Interviewer: A methionine on one of the target's helices lies against two of the binder's phenylalanines. The target is a DNA mimic protein DMP19 C-terminal domain-containing protein from Paenibacillus, and the binder is a 70-residue minibinder.

Target sequence: MGVFKKIDNLISLVTIKNGSAEDIVGEVCTNLYKEEGSKVKEDFNSLPIWLQDIILLIEFDTELAMSGIVGFLENSTGLMLDETIDTLKRINAIDDYRVMNKIKEILKKNGIEIKVLRENINRRSEYEVLKSQEVHELNFEEIINEETNLYLYQDRNIFEYLFEYIDLNRTELLTYIRNL

Starting binder: MEEKERVLKLIEELAKEAVERGSKNVMREVFNKLKDEYGIDSKLIKTVFKENRGELYHQYFAQYKAVRES

A model of the two together, with the target as the first chain:
Amino acid sequence: MGVFKKIDNLISLVTIKNGSAEDIVGEVCTNLYKEEGSKVKEDFNSLPIWLQDIILLIEFDTELAMSGIVGFLENSTGLMLDETIDTLKRINAIDDYRVMNKIKEILKKNGIEIKVLRENINRRSEYEVLKSQEVHELNFEEIINEETNLYLYQDRNIFEYLFEYIDLNRTELLTYIRNL
Amino acid sequence: MEEKERVLKLIEELAKEAVERGSKNVMREVFNKLKDEYGIDSKLIKTVFKENRGELYHQYFAQYKAVRES
């Protein structure tokens, strides 16, 4: 299946062309976790940057709401930490960009690599007894304290930044349509 | 599945109540209530939430837009 068909399963050309920022984000929310819409992730780096940003922010918000910062980092979303930080800067969510950079520096200070966090979780599901001690020895207290500075606990709405970003970049969305 | 439908209904009801109370973190409160007060498995809650992400975005989690457009 070509990448343009995978994108169409996530968000229609009509919505990209005529939809409000809210309509665009809502349609991606609707389809991202469905079988056909999720196939865009197979070719993530080939997606237009505006679409990568929408996907990354929806996943960031979803994982933070449900699992907190620790869940975001330990799940597949953590593999995209650098890209998520870049998205926050690009949409002008500067306070959240700064918080996530600080979390990244805390990980670096403690010698923690994201792929090792992911591997430890997978190893735990294989070796139930041994993995509990290895995972629990990671100190997340400093990172959890920084989580309170993210938009979810502050008077900021991350989707307002995303909507403004889409509106300011409408030309790039229309360029995508023209190159089909 | 009847269990997924029950969980979805609870998410919608609790989210509506949290929005009416003016909660700034609606889904975090709903998730905590389902886990802590209703004893529902967190994996099931996450599955139902993700499967219905678009509907929940439109109904309750877009409240940030409504509150901040003034």
């Amino acid at each position: 299946m070509g990448v343009f068909k995978k994108i169409d399963n996530l968000i229609s050309l009509v919505t990209i062309k005529n939809g409000s920022a809210e309509d665009i984000v809502g349609e991606v929310c609707t389809n991202l976790y469905k079988e056909e819409g999720s196939k865009v992730k197979e070719d993530f780096n080939s997606l237009p940057i505006w679409l990568q940003d929408i996907i990354l922010l929806i996943e960031f918000d979803t994982e933070l709401a449900m699992s907190g910062i620790v869940g975001f980092l330990e799940n597949s979303t953590g593999l995209m930490l650098d890209e998520t930080i870049d998205t926050l800067k690009r949409i002008n969510a500067i306070d959240d960009y700064r918080v996530m950079n600080k979390i990244k520096e805390i990980l670096k200070k403690n010698g923690i690599e994201i792929k090792v966090l992911r591997e430890n979780i997978n190893r735990r599901s294989e070796y139930e007894v041994l993995k509990s001690q290895e995972v629990h020895e990671l100190n997340f207290e400093e990172i959890i304290n920084e989580e309170t500075n993210l938009y979810l606990y502050q008077d900021r709405n991350i989707f307002e930044y995303l909507f403004e970003y889409i509106d300011l970049n409408r030309t790039e969305l229309l360029t995508y349509i023209r190159n089909l | 599945m009847e269990e997924k439908e029950r969980v979805l209904k609870l998410i919608e009801e609790l989210a509506k109540e949290a929005v009416e109370r003016g909660s700034k973190n609606v889904m975090r409160e709903v998730f905590n209530k389902l886990k802590d007060e209703y004893g529902i498995d967190s994996k099931l809650i996450k599955t139902v939430f993700k499967e219905n992400r678009g509907e929940l975005y439109h109904q309750y989690f877009a409240q940030y837009k409504a509150v901040r457009e003034s």

Designer: Every structure and binding effect here comes from computation, not measurement.

Interviewer: What do the binder changes F49W and Y57D do?

Designer: Predicted affinity decreases. Both sit in helix 3. Y57 lies against target V25, G26, C29 and F159 and hydrogen-bonds to the target's E22 backbone, whereas aspartate only grazes C29. W49 keeps target M66 but loses T62, and the binder shifts. Either change could be responsible.

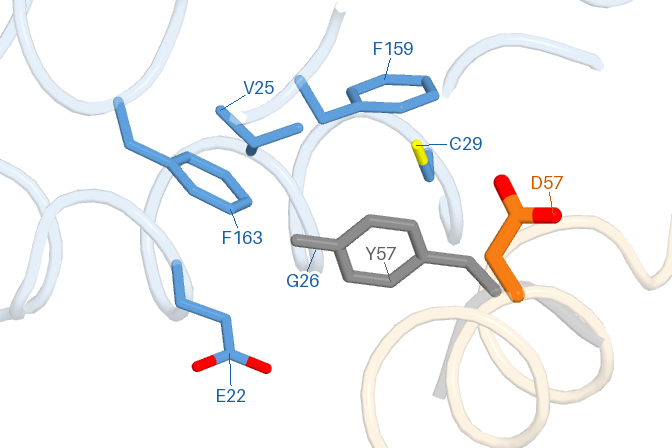
Y57D near target E22, C29 and F159, with the old side chain gray, the new one orange and target residues blue. Only one of the repeated predictions is pictured each time, with dashes for its possible hydrogen bonds; the text goes by what most predictions agree on, which may be fewer bonds.

Interviewer: And N25H with K65F?

Designer: This mutant lowers predicted affinity. Loop residue 25 moves from target L152 to Y153. In helix 3, F65 touches target N157 but, being uncharged, cannot keep lysine's salt bridge to target E22. Binder Y57 also loses its hydrogen bond.

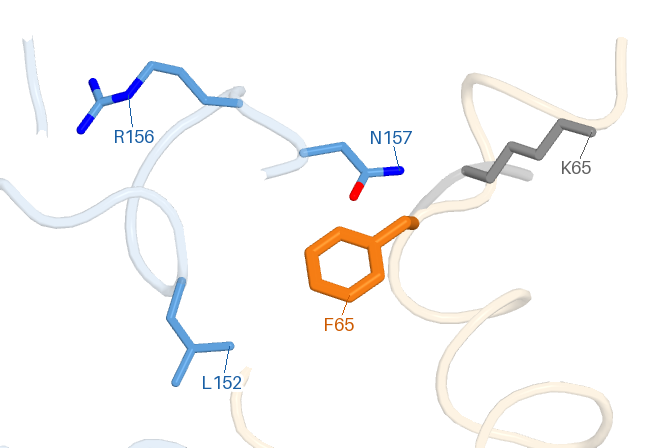
K65F near target L152, R156 and N157, with the old binder overlaid on the new pose.

Interviewer: What about G54V and K65Y?

Designer: Predicted affinity falls, and the binder cannot be placed reliably. G54, in helix 3, skims target C29 and T30, so valine may crowd them, though replacing the charged K65 could matter too.

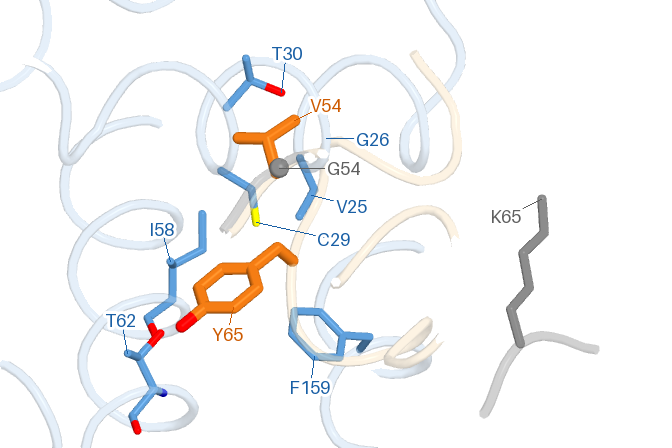
K65Y and G54V overlaid on the earlier pose, with target G26, C29, T30 and F159.

Interviewer: How do F31Y and G54P fare?

Designer: They decrease predicted affinity. Y31, in helix 2, keeps target M66 and adds S67, while P54 meets target T30. But the binder moves, and Y57 loses its hydrogen bond. Proline may distort helix 3, although its effect is not isolated.

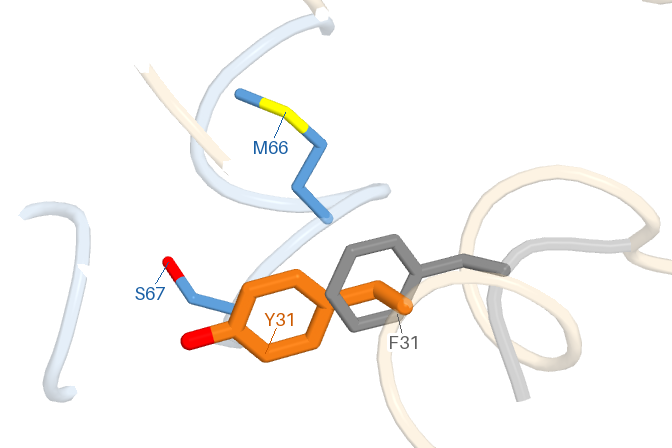
F31Y beside target M66 and S67.

Interviewer: Y57E on its own?

Designer: Predicted affinity drops. Glutamate makes no lasting contact where tyrosine both packs and hydrogen-bonds. A negative charge probably suits this largely nonpolar patch poorly, especially beside the acidic target E22.

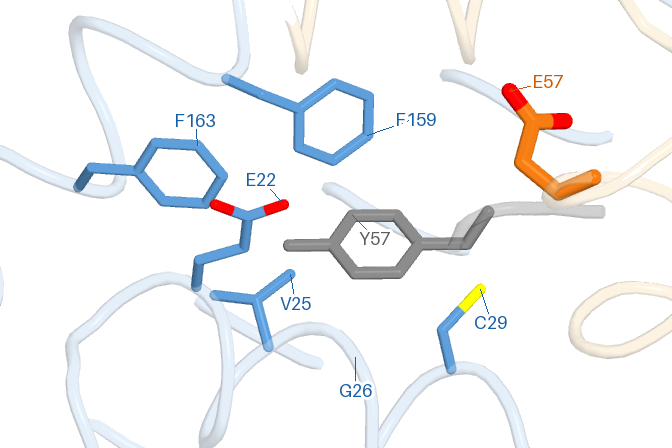
Y57E with target E22, V25, C29 and F159.

Interviewer: What happens with M27A and R28K in helix 2?

Designer: There is a decrease in predicted affinity. Alanine scarcely reaches target A65, where methionine rests. Lysine keeps arginine's hydrogen bond to target Y153, but loses the one to the target's L64 backbone and the salt bridge to target E147. Arginine's broad tip may be needed to serve these partners together.

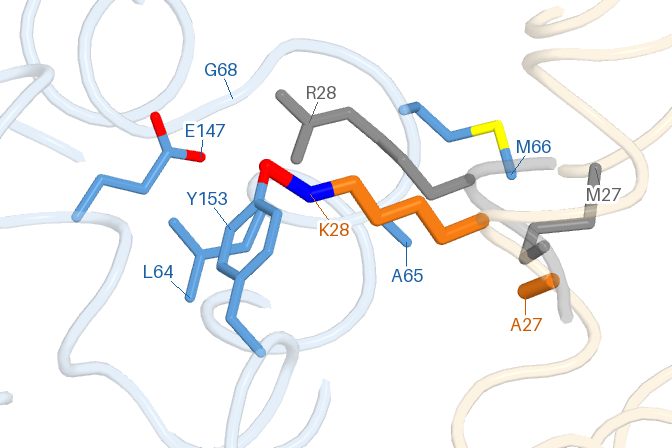
R28K and M27A with target L64, A65, E147 and Y153.

Interviewer: And E12Q with S42E?

Designer: Predicted affinity increases, and this mutant becomes the current lead. Neither position, in helices 1 and 3 respectively, holds a contact with the target before or after. Binder F61 now meets target F163, but the contacts do not show why these changes help.

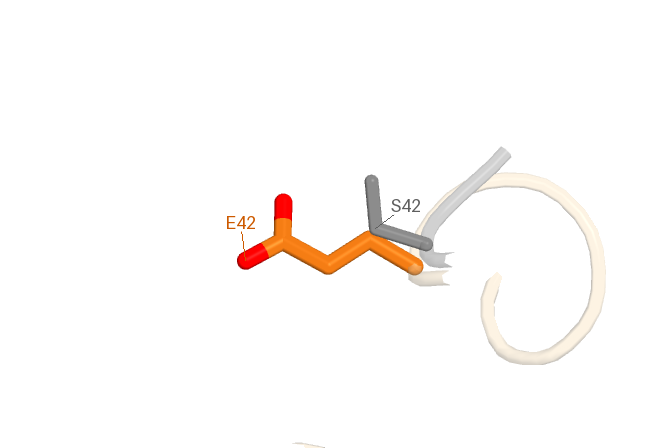
S42E, with no target residue near enough to draw.

Interviewer: On that background, what does F49L do?

Designer: Predicted affinity decreases sharply. Leucine keeps target M66 but loses T62, the binder shifts, and Y57 gives up its hydrogen bond. Phenylalanine's ring may steady the helix by spanning both target residues.

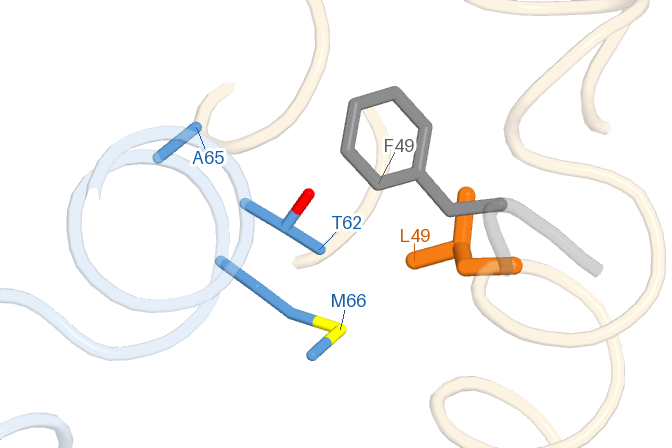
F49L with target T62, A65 and M66.

Interviewer: What about G54H?

Designer: It brings a large decrease in predicted affinity, with no dependable binding arrangement. Glycine sits close to target G26, C29 and T30, so there is probably little room for a side chain, consistent with the valine and proline mutants.

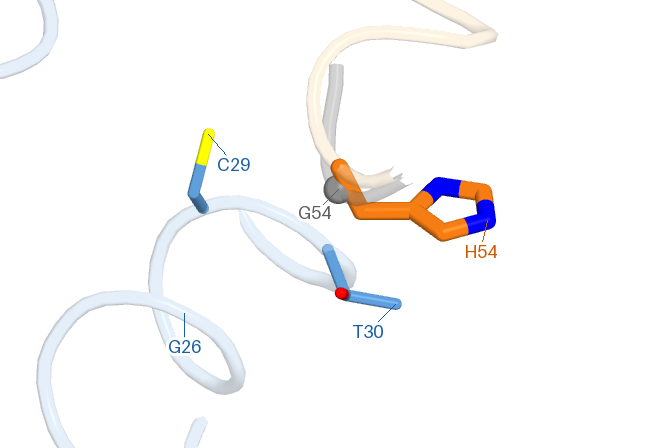
G54H with target G26, C29 and T30.

Interviewer: And F49I?

Designer: Predicted affinity declines. Isoleucine retains target M66, but both it and binder K50 lose target T62. Like leucine and tryptophan, it is hydrophobic, which suggests that shape matters here as well.

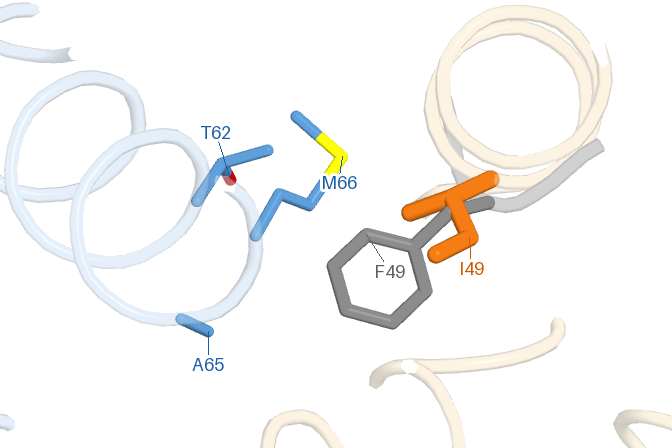
F49I beside target T62, A65 and M66.

Interviewer: How about N25E with Y60L?

Designer: Predicted affinity is essentially unchanged, so the current lead stays. Residue 25 trades target L152 for Y153, and residue 60, in helix 3, loses only a glancing contact with target N157.

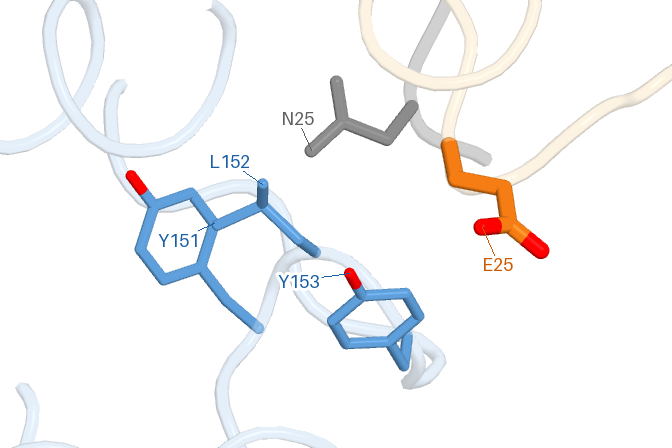
N25E near target Y151, L152 and Y153.

Interviewer: What comes of F31W and Y57F?

Designer: The pair decreases predicted affinity. W31 stays against target M66 and adds a hydrogen bond to its backbone. F57 preserves tyrosine's packing but has no hydroxyl for the target's E22 backbone. That loss may be the cost, though tryptophan's bulk could contribute.

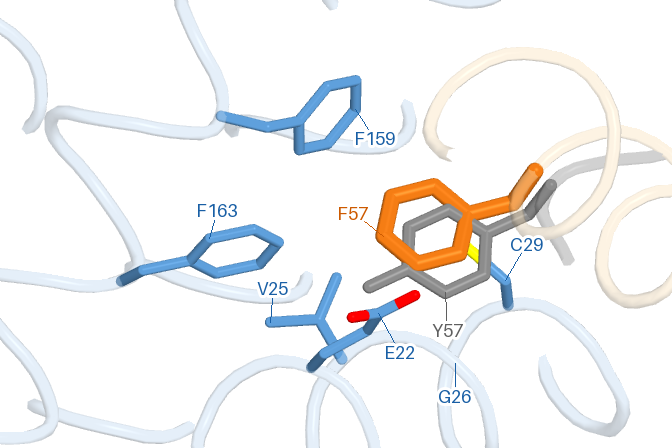
Y57F with target E22, V25, C29, F159 and F163.

Interviewer: And K24H with R53F?

Designer: Predicted affinity falls steeply. Loop residue 24 only brushes the target either way. In helix 3, F53 keeps target C29 and Y33 and adds I58, but forfeits arginine's salt bridge to target D61 and hydrogen bond to target T62. Those polar losses are a plausible cause, and Y57 loses its hydrogen bond too.

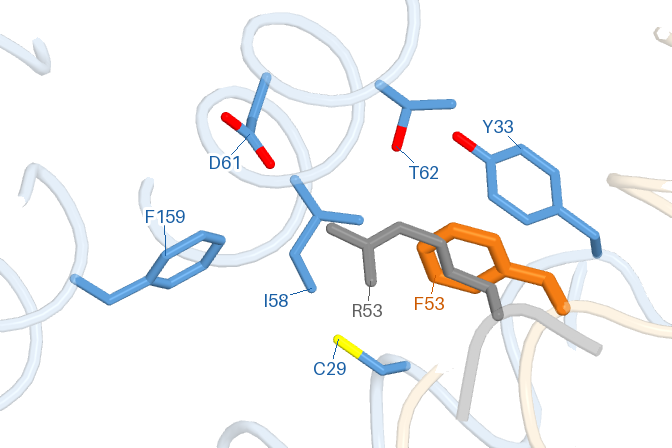
R53F among target C29, Y33, I58, D61 and T62.

Interviewer: What does Y57D do alone?

Designer: It greatly decreases predicted affinity. Of tyrosine's partners, only target C29 remains. The binder shifts, and K65 loses its salt bridge to target E22. A short acid appears unable to cover this surface.

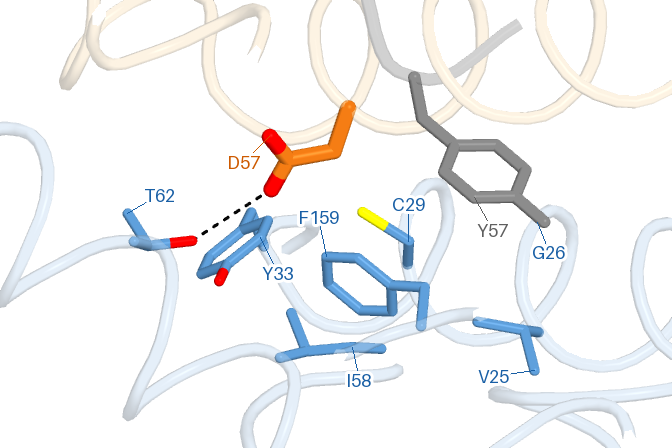
Y57D with target V25, G26, C29 and F159.

Interviewer: And Y57H?

Designer: Predicted affinity rises, so H57 joins the current lead. Histidine keeps target C29, exchanging tyrosine's other contacts for packing against target I58 and a hydrogen bond to target T62. The binder resettles, bringing K24 against target R156 and N157, and N25 to the target's Y151 backbone. Y57D gains those loop contacts too, so the difference may lie in histidine's ring and hydrogen bond.

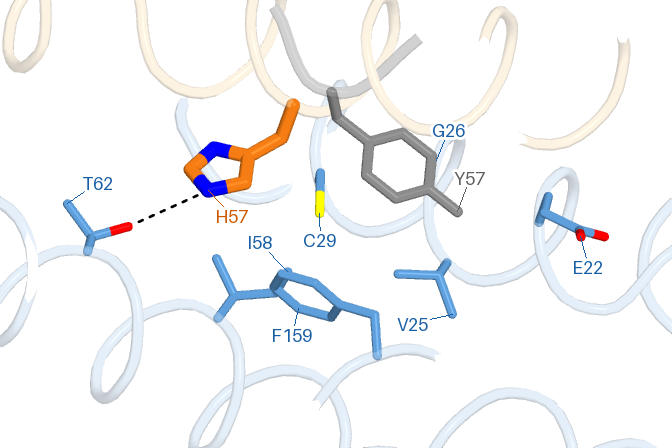
Y57H with target C29, I58, T62 and F159.

Interviewer: From there, what about K50Y and Y64M?

Designer: They increase predicted affinity, and both helix 3 changes carry forward. In the shifted pose K50 has no stable partner, whereas tyrosine lies against target T62, E63 and M66 and hydrogen-bonds to target E63 and S67. M64 keeps target F163 but drops E22 and the hydrogen bond to target E160, which now pairs with binder K24. Y50 looks useful, but neither change is tested alone.

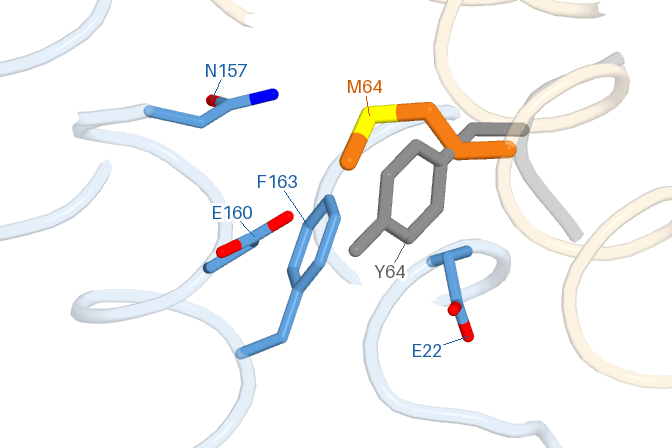
Y64M near target E22, N157, E160 and F163.

Interviewer: What happens with the reversal, H57Y?

Designer: Predicted affinity increases, making this mutant the current lead. H57 has by now lost its hydrogen bond to target T62. Tyrosine keeps target C29 and I58, reaches F159, and hydrogen-bonds to target D61 and T62. These polar partners differ from the starting tyrosine's, so the preferred residue seems to depend on the pose and its neighbors.

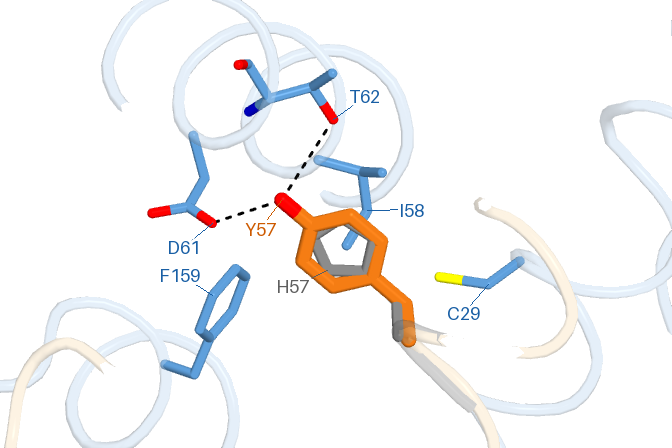
H57Y among target C29, I58, D61, T62 and F159.

Interviewer: Which design is best overall?

Designer: That last mutant, whose predicted affinity is far above the start's, with a confidently modelled interface. It carries E12Q, S42E, K50Y and Y64M, while position 57 is tyrosine again.

Final binder: MEEKERVLKLIQELAKEAVERGSKNVMREVFNKLKDEYGIDEKLIKTVFYENRGELYHQYFAQMKAVRES

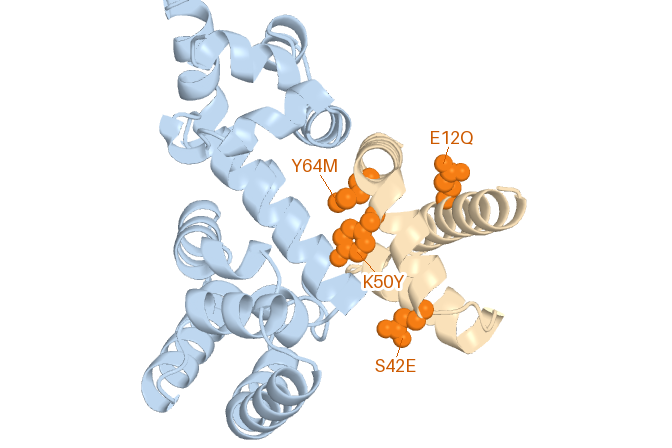
The final complex, with the target pale blue, the binder pale orange and side chains that differ from the start as orange spheres.

Interviewer: What does this target want from a binder?

Designer: The predictions favor aromatic side chains along helix 3. Position 57 suits a ring that can also hydrogen-bond, and position 49 suits phenylalanine spanning target T62 and M66. Binder F31 and Y50 gather around that same methionine, while F61 covers the nonpolar patch around target V25, F159 and F163.

Polar contacts surround this core. Binder K24 and N25 hold the target's loop from Y151 to N157, and K65 and R68 pair with target D23 and E22. Arginines at 28 and 53 look worth keeping, though the evidence comes from paired changes, and R53, finally bridged to target E59, sits near the like-charged target K41.

The predictions disfavor acids at 57, branched aliphatic residues at 49, and added bulk at G54. They also suggest revisiting a position once the pose moves, since the same side chain can find new partners.